# Worked Example: Editing a Nanobody Against a CapF C-Terminal Domain

The target is a capsular polysaccharide assembling protein, CapF C-terminal domain-containing, from Bacteria candidate phyla.

Target sequence: MDGLTFGVVEKPVYVRRDDRGVFEELINTGRWESVIAGRMAEGAVMGHHYHHHTIVFFFLLEGRSRIITVDVDTKARHEYEIRAGQGFVFRPSEARAIIHREDVRFLMLKSHRFDPQAPDLIDYQVS

Starting nanobody, the first incumbent, numbered sequentially along the chain: EVQLVESGGGVVQPGGSLRLSCVASRISVSRNTMAWYRQTPGNQRDWLATILARGDIYYADSVKGRFTVSRDNAKNTVYLQMNSLRPEDTALYYCRDNRGKYWGQGTLVTVSS

Computed backbone of the complex, before any changes:
Amino acid sequence: MDGLTFGVVEKPVYVRRDDRGVFEELINTGRWESVIAGRMAEGAVMGHHYHHHTIVFFFLLEGRSRIITVDVDTKARHEYEIRAGQGFVFRPSEARAIIHREDVRFLMLKSHRFDPQAPDLIDYQVS
Amino acid sequence: EVQLVESGGGVVQPGGSLRLSCVASRISVSRNTMAWYRQTPGNQRDWLATILARGDIYYADSVKGRFTVSRDNAKNTVYLQMNSLRPEDTALYYCRDNRGKYWGQGTLVTVSS
Repeated sequence: MDGLTFGVVEKPVYVRRDDRGVFEELINTGRWESVIAGRMAEGAVMGHHYHHHTIVFFFLLEGRSRIITVDVDTKARHEYEIRAGQGFVFRPSEARAIIHREDVRFLMLKSHRFDPQAPDLIDYQVS
Repeated sequence: EVQLVESGGGVVQPGGSLRLSCVASRISVSRNTMAWYRQTPGNQRDWLATILARGDIYYADSVKGRFTVSRDNAKNTVYLQMNSLRPEDTALYYCRDNRGKYWGQGTLVTVSS
């Protein structure tokens, strides 16, 4: 997995602006099997789980979110604020809550597709 | 040790209904993904349904529309309501948590015409 860095993604990897518009490369490392786009209202909360092996990249297109992580192995707890143009790469062991501070638009990429016969999703209340 | 105990099996005529129970110990059904499987002699276990801790439910095509999963968090129990039963539903039925790899004894359902 050369080049994949966990934690806050402060900005797109590459941005091109010209007279046609803007092109942004959000991430160019990792292997991704699922791409999700979504919108949520201010105050909505995502997460409260971790994984055994799935890596998740979350990226804000619009709005602001607070991210709280707890590593289930070490119990280390961290909080982050991210806004449009930023994201976060979660380690599988990082249980998380993503709390939207505004209406948001987002992308979420996952390294593994969901399998209901063998789900890689373990509920964990983050406070 | 995590322990899952299935019950509610029995003999029923085609078209009938049964409700199976899975009582859990040392694991919370409200905080863990739970699943139902069944097995006929000489075959692998077939997946039937999964309920995520947050409540999302998934069904195998073979039982969708006839079987319903639910749970009672106060009794730490997951249920499988089986309606419109057919002879091919005759099997030993098991529940399982997502973390565990061990199978219990199951509960036998026999649908006889």

All structures and outcomes here are computed, not measured, so real binding may differ from what is described.

## p.Arg31Phe

It is p.Arg31Phe, in CDR1, that is being evaluated, and the resulting binder is predicted to be a looser binder of the target than the incumbent. Arg31 makes only slight contact with the target's Asp123 and Gln125, and the model cannot place Phe31 with confidence. A likely reason is lost charge: arginine is positive and suits an acidic neighbor such as Asp123, whereas phenylalanine is neutral. The starting design remains the incumbent.

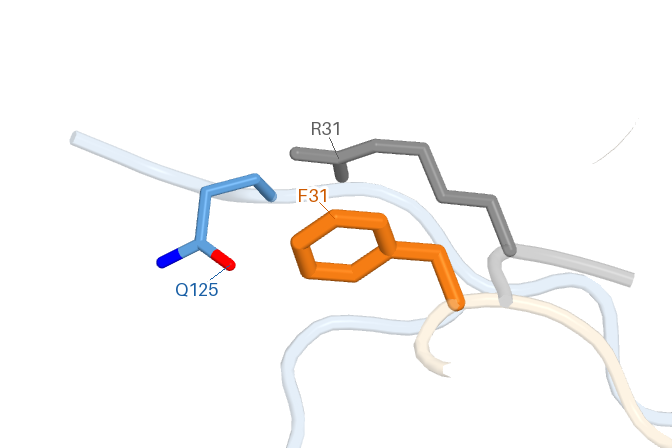
Close-up of p.Arg31Phe near the target's Gln125, with the old side chain in gray, the new one in orange and the target's residues in blue. Each close-up shows one of several predicted models, with close polar atoms joined by dashes; only those that persist from model to model count as bonds in the text.

## p.Thr33Trp + p.Arg99Asn

Flag on p.Thr33Trp + p.Arg99Asn, in CDR1 and CDR3: possible affinity gain, by prediction. Thr33 only grazes the target's Pro119 and Leu121. Trp33 lies against Ala118 and Pro119, and its side chain hydrogen-bonds to the backbone of Pro119 and Leu121. At the other site, Arg99 has slight contact with the target's Ile122 and Asp123, while Asn99 has no lasting contact. The binder's Thr50 also gains packing against Pro119. Tryptophan's large aromatic surface probably suits this greasy patch, but the edits arrive together, so the gain cannot yet be assigned to either. This candidate becomes the incumbent.

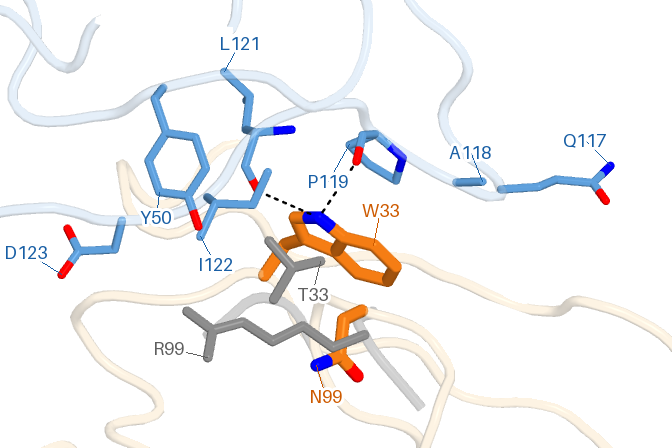
Close-up of p.Thr33Trp + p.Arg99Asn with the target's Tyr50, Gln117, Ala118, Pro119, Leu121, Ile122 and Asp123.

## p.Asn98Pro

The binder bearing p.Asn98Pro, in CDR3, is predicted to engage the target far more tightly than the incumbent does. In the incumbent, Asn98 has only slight contact with the target's Leu121 and Ile122. Pro98 rests against Ile122, and its backbone hydrogen-bonds to the target's His52. Elsewhere, the side chain of the binder's Asn32 gains a hydrogen bond to the backbone of Asp123, while Leu52 loses its packing against Pro119. Proline is nonpolar and conformationally restricted, which may suit a loop beside Ile122. The edit is carried forward.

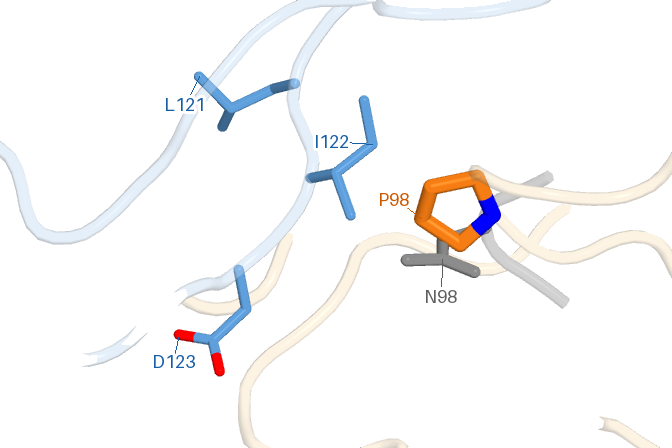
Close-up of p.Asn98Pro with the target's Leu121, Ile122 and Asp123.

## p.Tyr58Pro

What happens to binding with p.Tyr58Pro, in CDR2, is that it is predicted to stay about where it was. Tyr58 lies against the target's Phe114 and Pro116; Pro58 keeps the Pro116 contact and gives up Phe114. Proline is smaller but still nonpolar, which may be enough beside Pro116. With no clear advantage, the edit is not carried forward, and the incumbent keeps Tyr58.

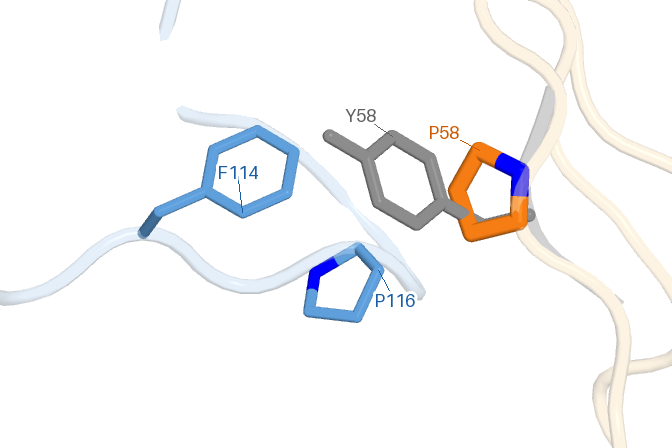
Close-up of p.Tyr58Pro with the target's Phe114 and Pro116.

## p.Trp33Thr

It is p.Trp33Thr, in CDR1, that is being evaluated, and the resulting binder is predicted to be a far looser binder of the target than the incumbent. Trp33 covers the target's Ala118, Pro119 and Leu121 and hydrogen-bonds to the backbone of the last two. Thr33 instead hydrogen-bonds to Asp123, through both its backbone and its side chain. Pro98 gains packing against Pro119, but Arg31 loses its packing and salt bridge with Asp123, and Asn32 loses its hydrogen bond there. Threonine is probably too small to replace the aromatic surface. The incumbent stands, and because this edit is made alone, it supports tryptophan's value at position 33.

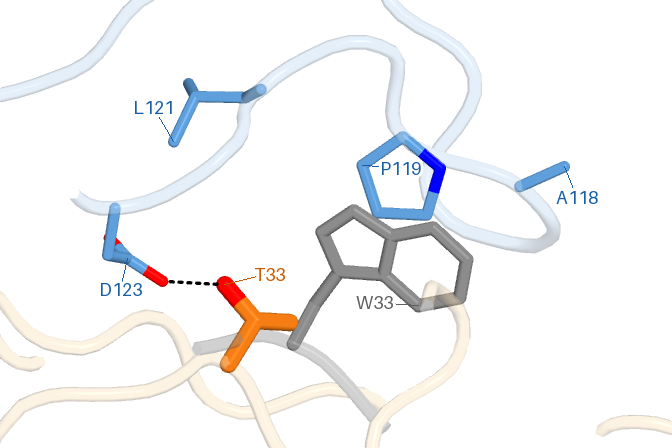
Close-up of p.Trp33Thr with the target's Ala118, Pro119, Leu121 and Asp123.

## p.Trp33Met

Flag on p.Trp33Met, at the same CDR1 position: possible affinity loss, and a large one by prediction. The tryptophan's packing on the target's Ala118, Pro119 and Leu121, and its hydrogen bonds to the backbone of Pro119 and Leu121, give way to a methionine that the model cannot place reliably. Methionine is greasy but has neither an aromatic ring nor a side-chain hydrogen-bond donor like tryptophan's, so hydrophobicity alone is probably insufficient. The incumbent is unchanged.

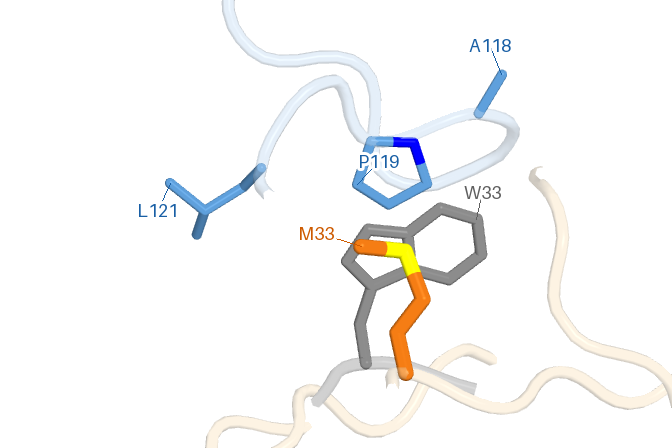
Close-up of p.Trp33Met with the target's Ala118, Pro119 and Leu121.

## p.Arg31Lys + p.Asn99Arg

The binder bearing p.Arg31Lys + p.Asn99Arg, in CDR1 and CDR3, is predicted to engage the target about as tightly as the incumbent does. Arg31 packs against the target's Asp123 and forms a salt bridge with it; Lys31 keeps the packing but not the salt bridge. Asn99 has slight contact with Tyr50, His52 and Ile122, whereas Arg99 settles against Ile122. Lysine preserves the positive charge, which may limit any cost, but the two effects cannot be separated. Neither edit is kept.

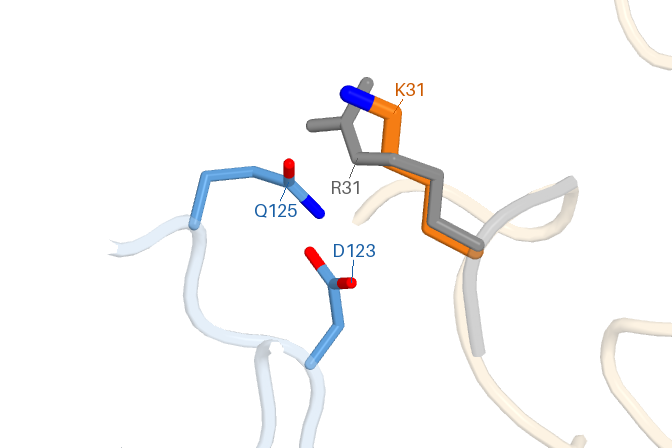
Close-up of p.Arg31Lys, from the paired edit, with the target's Asp123 and Gln125.

## p.Asn32Gly

What happens to binding with p.Asn32Gly, in CDR1, is that it goes down, by a large predicted margin. The side chain of Asn32 hydrogen-bonds to the backbone of the target's Asp123; Gly32 has no lasting contact. Arg31 loses its packing and salt bridge with Asp123, and Trp33 loses its hydrogen bond to the backbone of Leu121, although Leu52 gains packing against Pro119. The plainest explanation is that glycine has no side chain with which to make the lost bond. Asn32 stays in the incumbent.

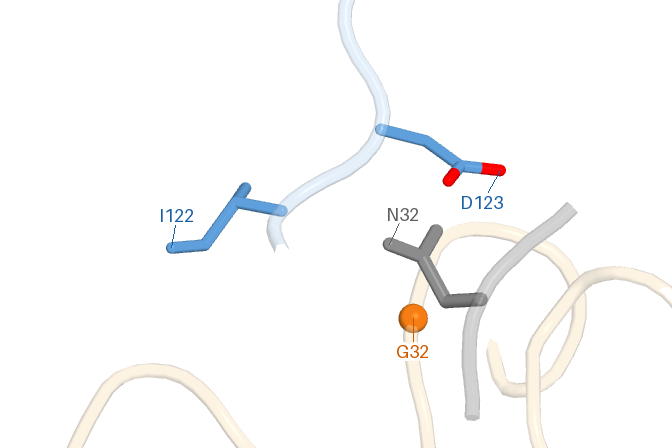
Close-up of p.Asn32Gly with the target's Ile122 and Asp123.

## p.Leu52Met

It is p.Leu52Met, in CDR2, that is being evaluated, and the resulting binder is predicted to be a tighter binder of the target than the incumbent. Leu52 packs against the target's Phe114; Met52 keeps that contact and adds Pro119. Methionine's longer, flexible, nonpolar side chain may let it serve both residues. The edit is carried forward, so the incumbent now has Met52.

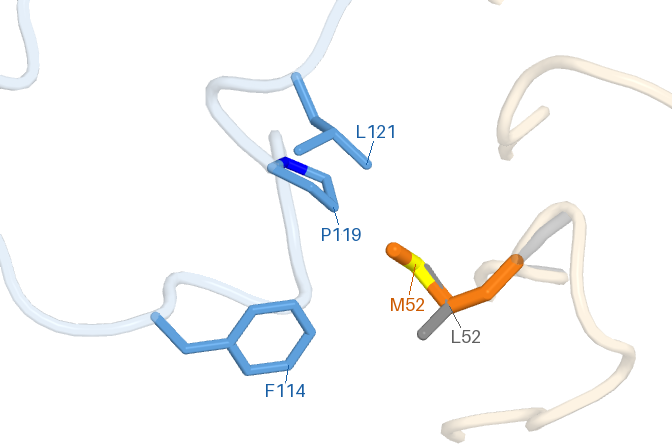
Close-up of p.Leu52Met with the target's Phe114, Pro119 and Leu121.

## p.Asn32Lys + p.Met52Leu

Flag on p.Asn32Lys + p.Met52Leu, in CDR1 and CDR2: possible affinity loss, again large by prediction. Asn32's hydrogen bond to the backbone of the target's Asp123 disappears, and Lys32 finds no stable contact. Leu52 touches the same Phe114 and Pro119 as Met52 did. Arg31 also loses its packing and salt bridge with Asp123, and Trp33 its hydrogen bond to the backbone of Leu121. The contacts point toward position 32, where lysine's positive charge does not appear to replace asparagine's bond, but the pairing prevents a firm assignment. The incumbent keeps Asn32 and Met52.

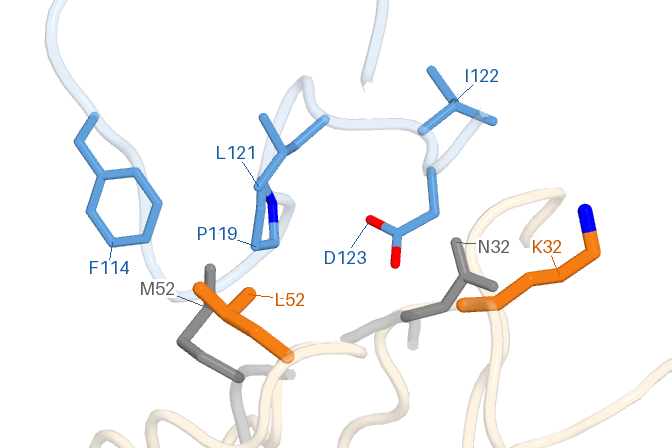
Close-up of p.Asn32Lys + p.Met52Leu with the target's Phe114, Pro119, Leu121, Ile122 and Asp123.

## p.Ala35Phe

The binder bearing p.Ala35Phe, in CDR1, is predicted to engage the target far less tightly than the incumbent does. Ala35 makes only slight contact with the target's Gln117, and the model gives Phe35 no dependable placement. Phenylalanine is much bulkier than alanine, so crowding is a plausible cause, though the contacts do not establish it. Ala35 is retained.

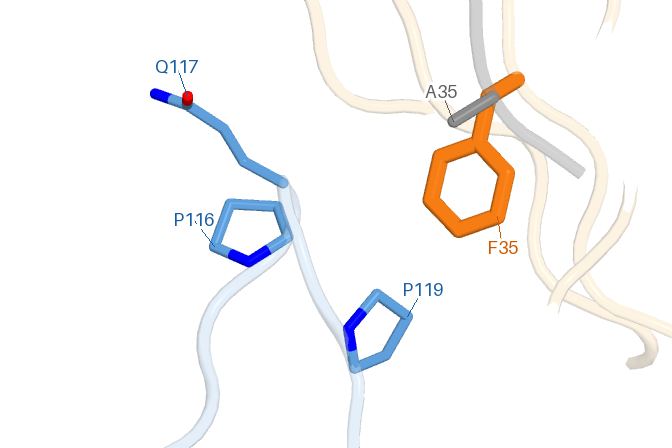
Close-up of p.Ala35Phe with the target's Pro116, Gln117 and Pro119.

## p.Asn32His

What happens to binding with p.Asn32His, in CDR1, is that it is predicted to go down. His32 packs against the target's Asp123 but lacks the hydrogen bond that Asn32 makes to that residue's backbone. The hydrogen bond between Pro98's backbone and the target's His52 is lost too. Histidine is polar but larger than asparagine, and may not fit the same role. The incumbent is unchanged.

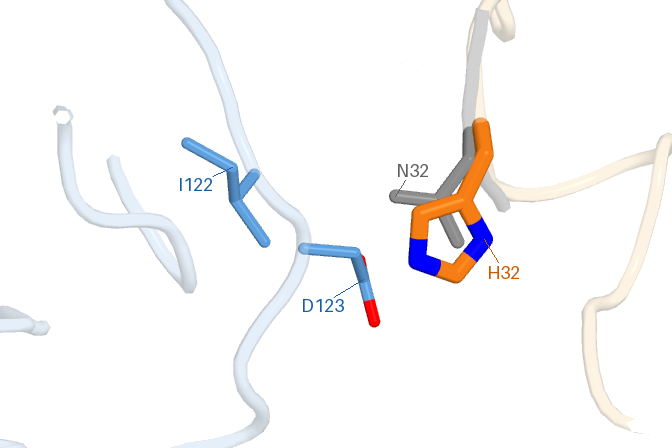
Close-up of p.Asn32His with the target's Ile122 and Asp123.

## p.Pro98Leu

It is p.Pro98Leu, in CDR3, that is being evaluated, and the resulting binder is predicted to be a far looser binder of the target than the incumbent. Pro98 contacts the target's Ile122 and hydrogen-bonds to His52 through its backbone. With Leu98 the whole pose shifts: the leucine sits against Gln117 and Pro119, and Trp33 gains Phe114, but Arg31 and Asn32 lose their contacts with Asp123. Leucine is also nonpolar, so proline's restricted backbone may be what matters. Pro98 stays.

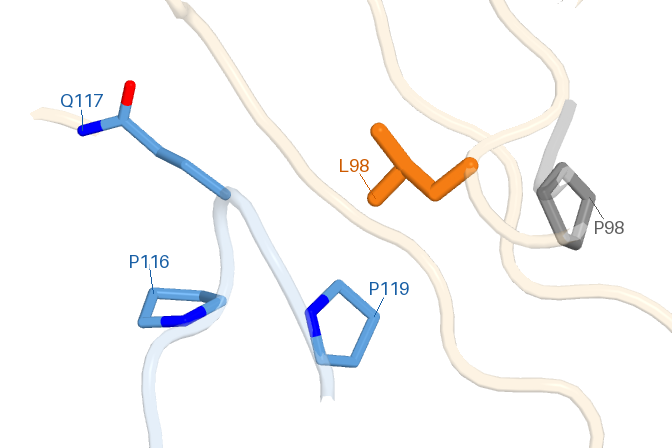
Close-up of p.Pro98Leu, the old binder laid onto the new pose, with the target's Pro116, Gln117 and Pro119.

## p.Asn32Gly + p.Asn99Pro

Flag on p.Asn32Gly + p.Asn99Pro, in CDR1 and CDR3: possible affinity loss, large by prediction. Gly32 lacks Asn32's hydrogen bond to the backbone of the target's Asp123. Asn99's slight contacts with Tyr50, His52 and Ile122 shrink to a graze of His52 by Pro99. The pose shifts, Arg31 loses Asp123, and Trp33 loses its hydrogen bond to the backbone of Leu121. Glycine's missing side chain is a likely contributor, since p.Asn32Gly alone also fares far worse; the effect of Pro99 remains unknown. Neither edit is kept.

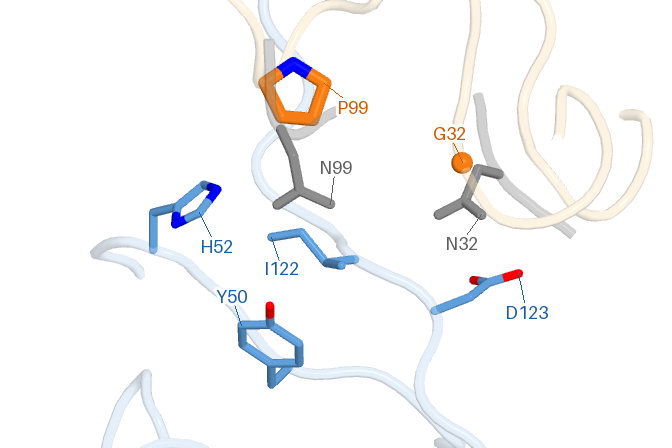
Close-up of p.Asn32Gly + p.Asn99Pro with the target's Tyr50, His52, Ile122 and Asp123.

## p.Trp33Thr, Now Beside Met52

The binder bearing p.Trp33Thr, this time with Met52 present, is predicted to engage the target far less tightly than the incumbent does. Thr33 keeps only packing against the target's Pro119, losing Ala118, Leu121 and both of tryptophan's hydrogen bonds. In a shifted pose, Met52 reaches Leu121 and Arg54 hydrogen-bonds to the backbone of Gly47 and His48, but Arg31 and Asn32 let go of Asp123. As before, threonine is probably too small for this patch. Trp33 remains.

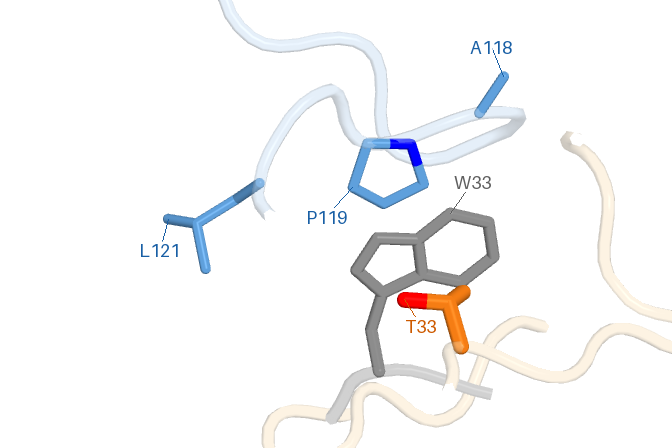
Close-up of p.Trp33Thr with the target's Ala118, Pro119 and Leu121.

## p.Trp33Ile

What happens to binding with p.Trp33Ile, in CDR1, is that it goes down, with a large predicted drop. Ile33 holds on to the target's Pro119 but not Ala118, Leu121 or the hydrogen bonds. The pose shifts; Pro98 and Asn99 gain contacts with Pro119, while Arg31 and Asn32 lose theirs with Asp123. Isoleucine is greasy but neither aromatic nor able to hydrogen-bond through its side chain, which may explain the result. The incumbent stands.

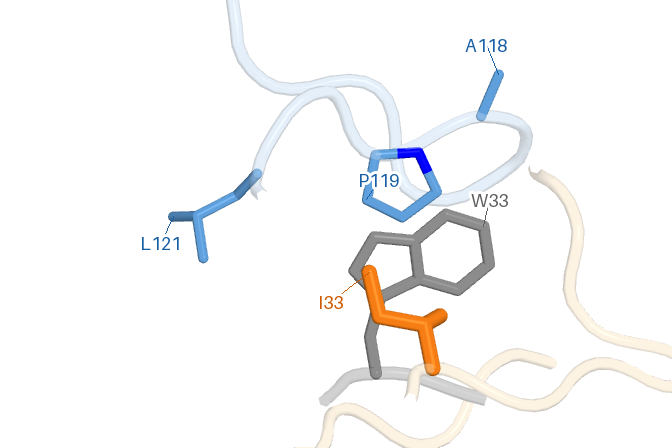
Close-up of p.Trp33Ile with the target's Ala118, Pro119 and Leu121.

## p.Tyr58Asp

It is p.Tyr58Asp, in CDR2, that is being evaluated, and the resulting binder is predicted to be a looser binder of the target than the incumbent. Asp58 keeps contact with the target's Pro116 but loses Phe114. Pro58 showed the same contact pattern without a clear penalty, so the lost Phe114 contact is not a full explanation; aspartate's negative charge probably suits this nonpolar patch poorly. Tyr58 is retained.

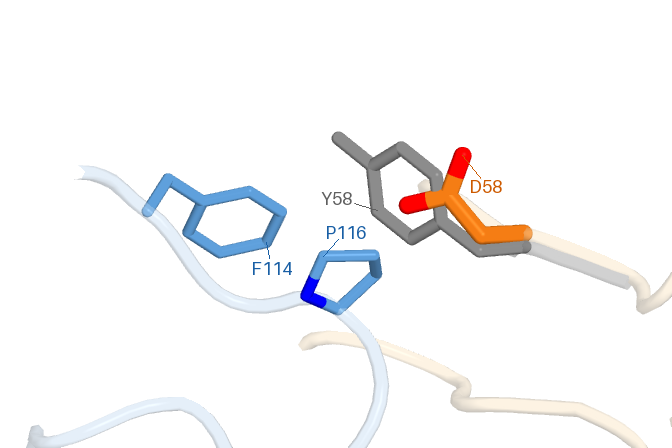
Close-up of p.Tyr58Asp with the target's Phe114 and Pro116.

## The Final Design

The overall best is the incumbent carrying p.Thr33Trp, p.Leu52Met, p.Asn98Pro and p.Arg99Asn, predicted to bind far more tightly than the starting design.

Final nanobody sequence: EVQLVESGGGVVQPGGSLRLSCVASRISVSRNWMAWYRQTPGNQRDWLATIMARGDIYYADSVKGRFTVSRDNAKNTVYLQMNSLRPEDTALYYCRDPNGKYWGQGTLVTVSS

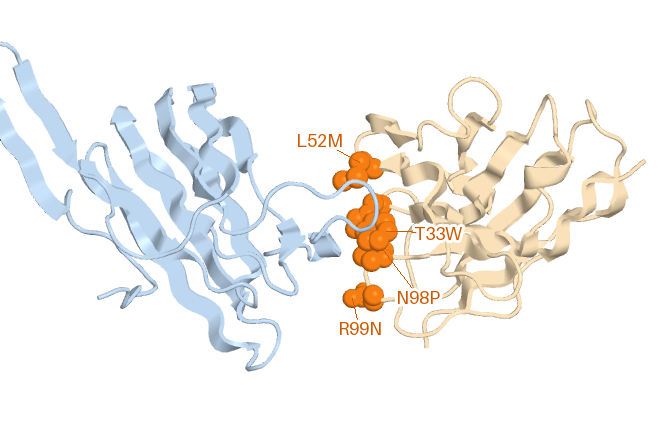
The whole final complex, with the target in pale blue, the binder in pale orange and the side chains that differ from the start as orange spheres.

## What This Target Wants from a Binder

The predictions favor a large aromatic side chain at position 33, where tryptophan covers the target's Ala118, Pro119 and Leu121 and hydrogen-bonds to its backbone. Threonine, methionine and isoleucine all fare far worse there. Next to it, they favor asparagine at 32, bonded to the backbone of Asp123; glycine and histidine each fare worse alone, and lysine does so in a pair. Position 31 appears to want positive charge facing Asp123: phenylalanine is worse, while lysine is tolerated alongside a second edit.

In CDR3, proline at 98 is favored over both asparagine and leucine, so a greasy side chain alone is not enough. Position 99 is unresolved, because its edits always came with others. In CDR2, a flexible nonpolar side chain at 52 suits Phe114 and Pro119, with methionine preferred to leucine. Position 58 accepts tyrosine or proline near Pro116, but a negative charge is best avoided. Position 35 should stay small. In the framework, Tyr37 and Trp47 contact the target around Pro116 and Gln117, and Thr50 hydrogen-bonds to the backbone of Pro116; none of these three was varied, so keeping them is the cautious choice.